Our target was a plasmid stabilization system protein from the Microgenomates group: MIKKFYYSSQFEKNFSKLEKNLRTEAIEELNSFAENPEQTHYRIHPLRKKFSGWFSMTISPDLLIIFKFTKADHSAVLVHNIGTHEIYLN

We started from this 63-residue minibinder: MRIVEVEVGGVTRSFPAKELDRVEEDEDFIYVKDKDGNTILLLERKDNPDAVERFAAEIAAEQ

In silico complex, binder last:
Amino acid sequence: MIKKFYYSSQFEKNFSKLEKNLRTEAIEELNSFAENPEQTHYRIHPLRKKFSGWFSMTISPDLLIIFKFTKADHSAVLVHNIGTHEIYLN
Amino acid sequence: MRIVEVEVGGVTRSFPAKELDRVEEDEDFIYVKDKDGNTILLLERKDNPDAVERFAAEIAAEQ
């Protein structure tokens, strides 16, 4: 279980630009991830290169979240960004 | 140290009460902010009708 999320200002900026349905979908997926990470693990991919140590979570074909675990037991997560694949360029 | 706990989607979320700074909201969501300006709890209003009042009270209790 994930017991703590931190949402960065970058996440909030991009989240606020999303359509309501996508905002709801993103939050519901994060909640499902917190409750049972194994149910959502197929949406989650480790990232490489400059994002080594980070993960992506696919919400829909053109919407993903970048996050990392902030505790060794994986009980806490920093949610860094949300958006299209263009967020890898930043 | 007082710990605030809240049930979200079947998971108990927790954080030190003194991390709380303020509550912000829009039409559909509630954002509980820490003292650094980060959101530490992002809730859907439809599932959390009392959250704004609750977290305002938690913050006031730390003053």

Let's look at the site. The binder's fifth strand paired with the target's N-terminal strand, through a backbone hydrogen bond from binder Thr39 to target Tyr7. Alongside, the target's helices offered hydrophobic Phe15 and Ile27, bordered by charged Glu12, Lys20 and Arg23. All structures here were models, and the effects on binding were predicted from them rather than measured. Each trial modified the best design so far, which I'll call the baseline.

## Trial 1: Positions 13, 14 and 15

We began with three binder substitutions: arginine 13 to isoleucine, serine 14 to tryptophan and phenylalanine 15 to asparagine. Arg13 had rested against target Lys3 and Phe5 and hydrogen-bonded to Asn31, while the other two only grazed the target's strand.

With these substitutions, binding was expected to fall far below the baseline. No reliable pose emerged, and the trial could not single out a cause.

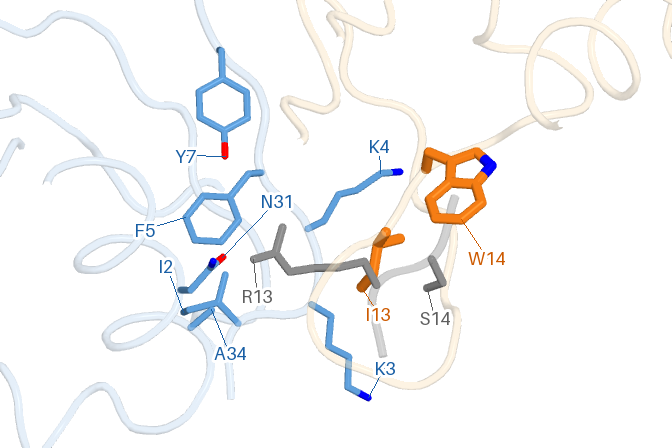
Arginine 13 to isoleucine and serine 14 to tryptophan, with old side chains gray, new ones orange, and target residues including Lys3, Phe5 and Asn31 blue. These views use one predicted model apiece and draw its polar contacts as dashes; a bond that most other predictions lack is treated as absent in the text.

## Trial 2: Position 29

Next came phenylalanine 29 to tyrosine, at a ring that lay against target Phe15, Arg23 and Ile27.

This variant was predicted to bind less strongly. Tyrosine kept the first two contacts but lost Ile27, and binder Tyr31 slipped off target Phe15. Perhaps the hydroxyl sat awkwardly on this hydrophobic patch.

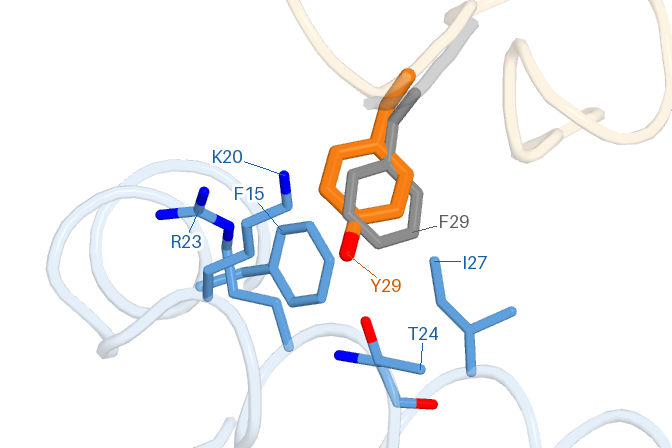
Phenylalanine 29 to tyrosine, beside target Phe15, Arg23 and Ile27.

## Trial 3: Position 13

Arginine 13 to glutamate reversed the charge next to target Lys3, Phe5 and Asn31.

Incorporating it sharply reduced predicted affinity. The binder could no longer be placed with confidence, so there were no new contacts to interpret.

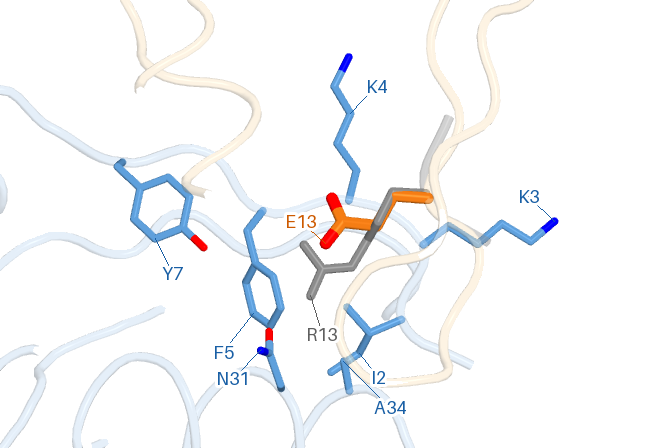
Arginine 13 to glutamate, near target Lys3, Phe5 and Asn31.

## Trial 4: Positions 6, 8 and 40

Consider valine 6 to isoleucine, valine 8 to glutamine and isoleucine 40 to valine. Val6 had no stable partner on the target, Val8 brushed its Asn31, and Ile40 leaned on its Tyr6.

Together they improved modelled binding and became the baseline. Gln8 settled against target Asn31, Val40 kept Tyr6, and Ile6 stayed out of contact. Binder Arg13 traded its contact with target Lys3 for a hydrogen bond to the Ile2 backbone, while binder Glu19 lost a salt bridge to target Lys4. The new contacts may have helped, but no substitution was tested alone.

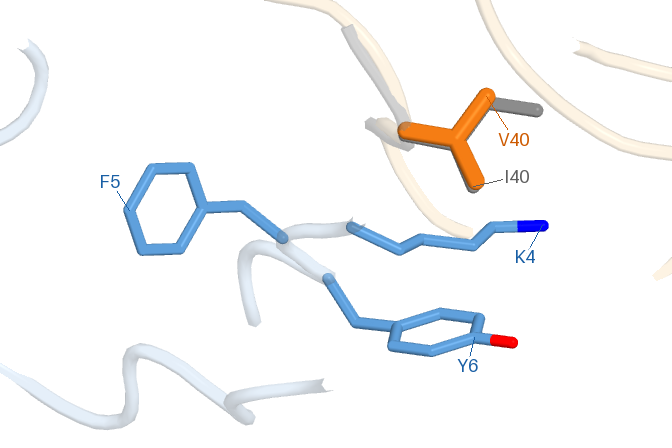
Isoleucine 40 to valine, beside target Lys4, Phe5 and Tyr6.

## Trial 5: Position 15

Changing the binder's phenylalanine 15 to arginine replaced a residue with no persistent target contact.

Versus the baseline, it was predicted to bind worse. Arginine met target Lys4 and Tyr6 and hydrogen-bonded to Tyr6 and the Phe5 backbone. However, it put positive charge near Lys4, and binder Arg13 lost its bond to target Ile2. Those costs probably outweighed the gains.

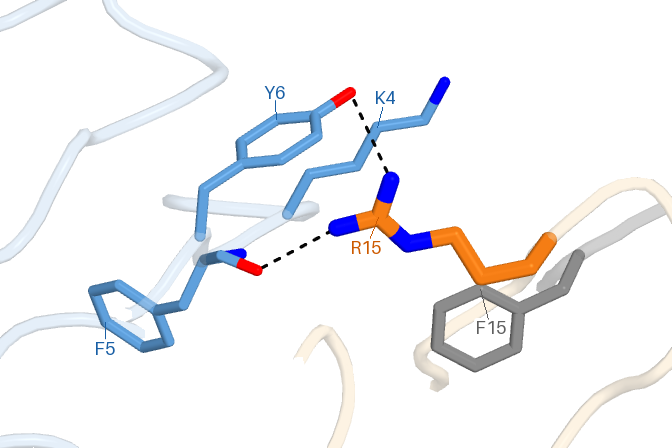
Phenylalanine 15 to arginine, alongside target Lys4, Phe5 and Tyr6.

## Trial 6: Position 33

Lysine 33 to serine shortened a side chain that formed a salt bridge with target Glu12.

Once it was made, binding was expected to drop steeply. No dependable pose was found. Serine has neither lysine's reach nor its charge, so losing the bridge was a plausible cause.

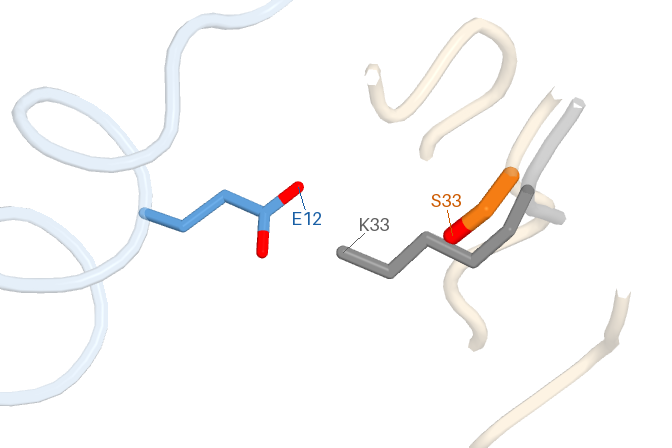
Lysine 33 to serine, opposite target Glu12.

## Trial 7: Position 29

Phenylalanine 29 to tryptophan enlarged the ring facing target Phe15, Arg23 and Ile27.

The variant bound more strongly in the model and became the baseline. Tryptophan kept those partners and added target Thr24. Binder Glu44 also hydrogen-bonded to Thr24 and no longer crowded target Glu28, while binder Tyr31 reached target Glu12. Salt bridges from binder Asp26 and Asp28 to target Arg23 disappeared, but broader packing and less repulsion apparently more than compensated.

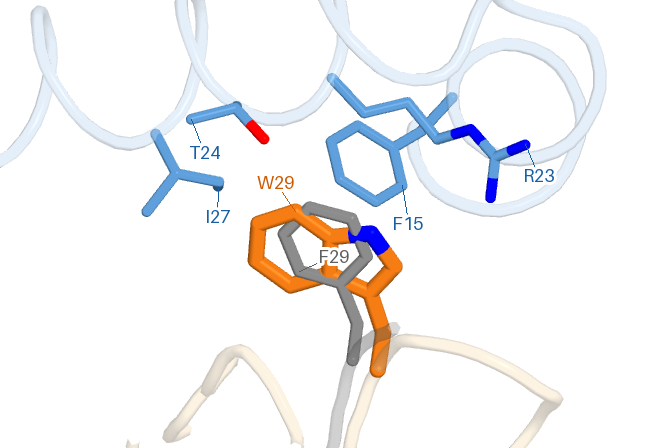
Phenylalanine 29 to tryptophan, among target Phe15, Arg23, Thr24 and Ile27.

## Trial 8: Position 38

Asparagine 38 to tyrosine altered a fifth-strand residue that only skimmed target Tyr6 and Tyr7.

Adding it boosted predicted affinity, and it was carried forward. The ring lay against target Tyr6, Ser8 and Leu78, probably covering more surface at no cost to other contacts.

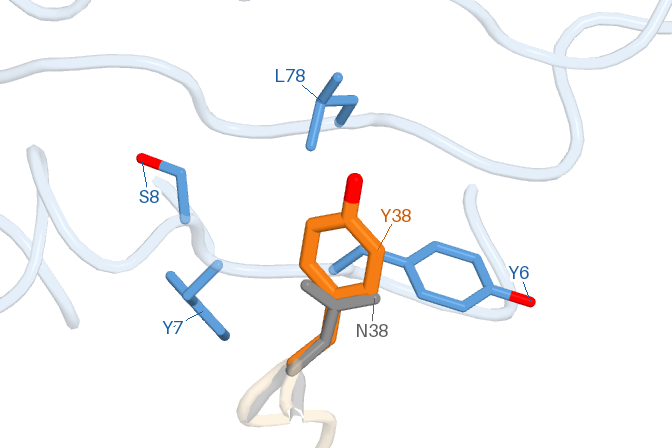
Asparagine 38 to tyrosine, near target Tyr6, Ser8 and Leu78.

## Trial 9: Position 8

Now take glutamine 8 to arginine, where glutamine had rested on target Asn31.

This worsened computed binding. Arginine only grazed target Ile27 and Asn31, and binder Arg13 again lost its bond to target Ile2. The added positive charge may have displaced Arg13.

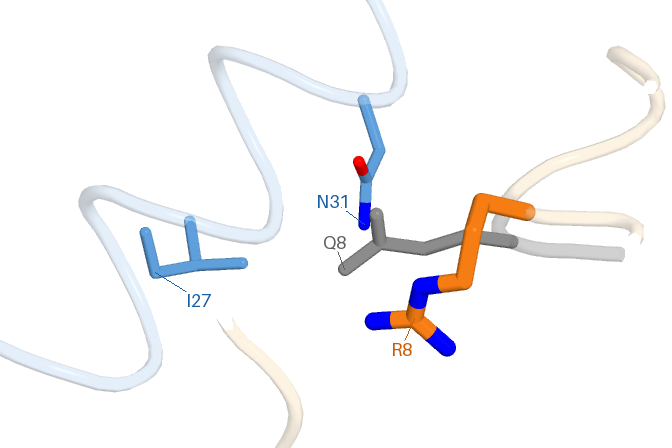
Glutamine 8 to arginine, beside target Ile27 and Asn31.

## Trial 10: Position 13

Arginine 13 to glutamine replaced the residue that bonded to the target's Ile2 backbone and lay on its Phe5.

Against the baseline, it was predicted to bind far worse. Glutamine made only glancing contact with target Lys3, Lys4 and Phe5. Although it can donate hydrogen bonds, it may have been too short.

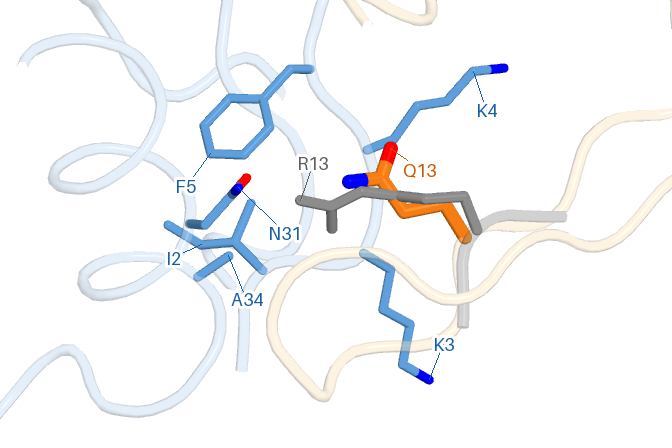
Arginine 13 to glutamine, near target Ile2 through Phe5.

## Trial 11: Position 13

Arginine 13 to glutamate returned, this time on a baseline where arginine engaged target Ile2 and Phe5.

Binding was expected to decrease greatly. Glutamate scarcely reached the target's strand, while binder Gln8 and Val11 lost contact with target Asn31 and Met1, respectively. Any attraction to the target's lysines apparently could not replace arginine's fit.

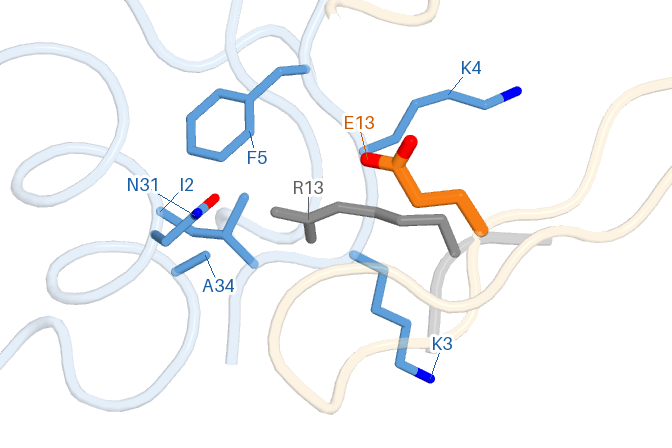
Arginine 13 to glutamate, with target Ile2 through Phe5 and Asn31.

## Trial 12: Position 31

Tyrosine 31 to aspartate exchanged the ring that leaned on target Glu12.

The variant was predicted to bind much less strongly and had no trustworthy pose. Removing the ring and placing an acid near Glu12 could both have contributed.

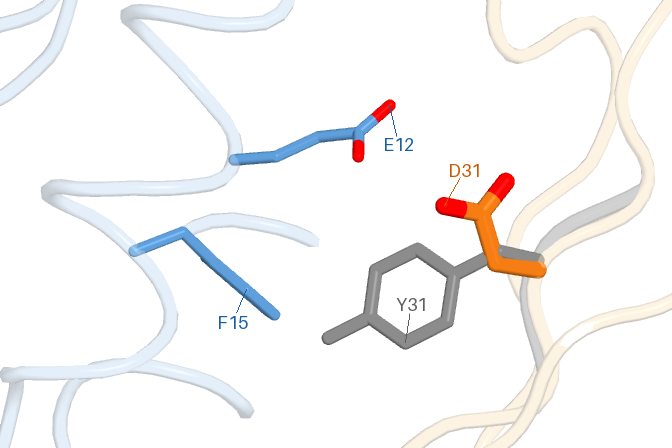
Tyrosine 31 to aspartate, overlaid on the earlier design's pose beside target Glu12 and Phe15.

## Trial 13: Position 31

Tyrosine 31 to phenylalanine removed just the hydroxyl from that ring beside target Glu12.

Incorporating it left predicted affinity about level, and the baseline kept tyrosine. Phenylalanine still rested on Glu12, suggesting that the ring did the work.

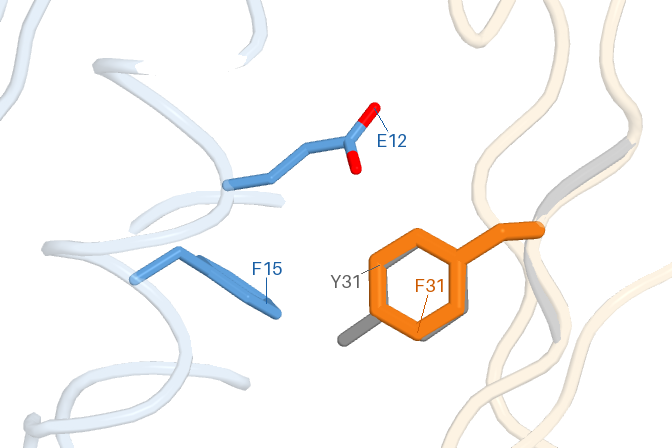
Tyrosine 31 to phenylalanine, beside target Glu12 and Phe15.

## Trial 14: Positions 15, 31 and 44

Consider phenylalanine 15 to leucine, tyrosine 31 to tryptophan and glutamate 44 to aspartate. The original residues touched target Lys4, Glu12 and Thr24, respectively.

The combination greatly worsened modelled binding. Leu15 kept target Lys4, and Trp31 reached target Glu12 and Phe15, but the shorter Asp44 lost the Thr24 hydrogen bond. Target Glu12 also lost its bond to binder Thr39 and came near binder Glu24. These polar disruptions could explain the decline, though no single substitution could be blamed.

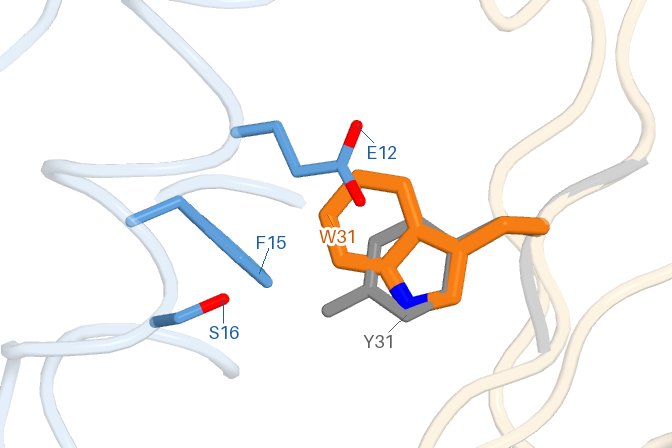
Tyrosine 31 to tryptophan, near target Glu12, Phe15 and Ser16.

## Trial 15: Positions 13, 42 and 44

This trial combined arginine 13 to methionine, leucine 42 to isoleucine and glutamate 44 to tyrosine. On the target, Arg13 had engaged Ile2 and Phe5, Leu42 had covered Tyr7, Phe15 and Ile27, and Glu44 had bonded to Thr24.

Versus the baseline, predicted binding was far worse. Met13 lay on target Lys3 and Phe5 without the Ile2 bond, Ile42 lost target Phe15, and Tyr44 found no lasting partner. Any of these losses might have mattered.

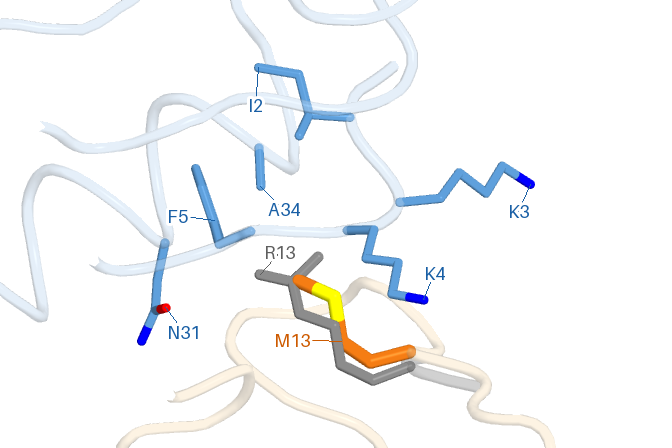
Arginine 13 to methionine, beside target Ile2, Lys3 and Phe5.

## Trial 16: Position 13

Arginine 13 to valine put a branched hydrophobic residue where arginine had met target Ile2 and Phe5.

With valine in place, binding was expected to fall sharply. It merely brushed target Lys3, presumably lacking both the length and the hydrogen-bond donors to stand in for arginine.

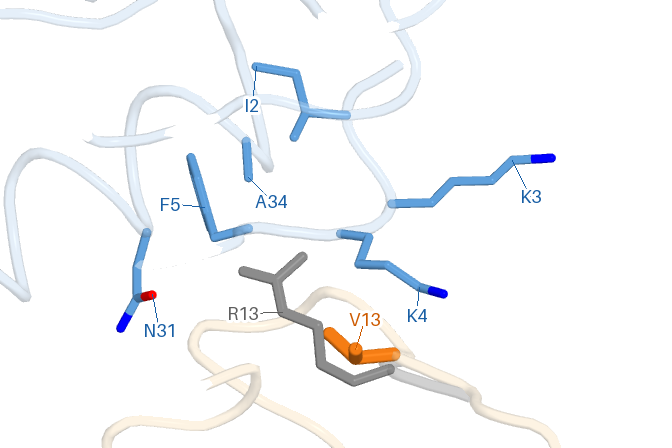
Arginine 13 to valine, near target Ile2, Lys3 and Phe5.

## Trial 17: Position 8

Glutamine 8 to asparagine shortened the amide side chain resting on target Asn31.

The variant was predicted to bind about as strongly, so the baseline stood. Asparagine only skimmed Asn31, suggesting that close packing there contributed little.

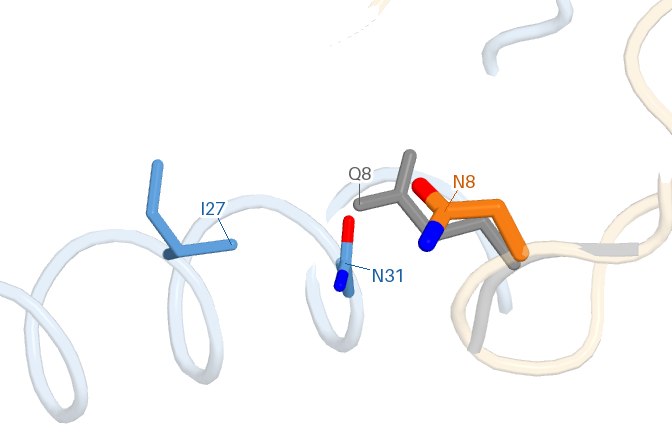
Glutamine 8 to asparagine, beside target Ile27 and Asn31.

## What the predictions favored

The best design carried the substitutions from trials 4, 7 and 8, and was predicted to bind far better than the start, with a confidently modelled interface: MRIVEIEQGGVTRSFPAKELDRVEEDEDWIYVKDKDGYTVLLLERKDNPDAVERFAAEIAAEQ

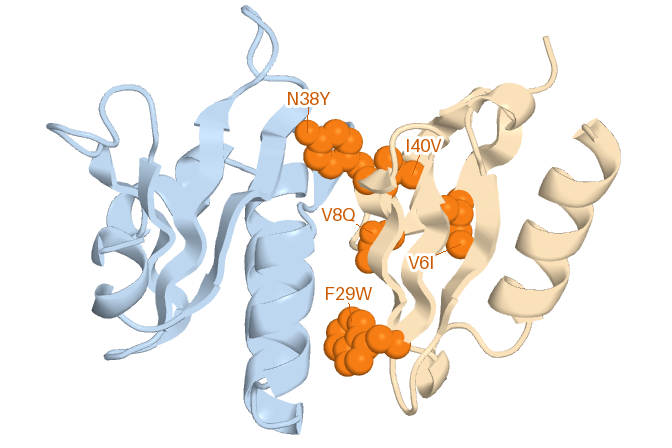
The final complex, with the target pale blue, the binder pale orange, and side chains that differ from the start as orange spheres.

So what did this target want? The predictions favored broad aromatic side chains around the paired strands: binder Trp29 over the target's Phe15 and Ile27 patch, and binder Tyr38 against target Tyr6, Ser8 and Leu78. They also favored Arg13, long enough to cover target Phe5 and bond to the Ile2 backbone. Facing target Glu12, they favored Lys33 and either tyrosine or phenylalanine at position 31. Binder Leu42 and Glu44 looked worth keeping, although they were changed only in combinations, and position 8 accepted either amide.

On the binder, the predictions argued against every tested replacement for Arg13, along with arginine at 8 or 15, tyrosine at 29, aspartate at 31 and serine at 33.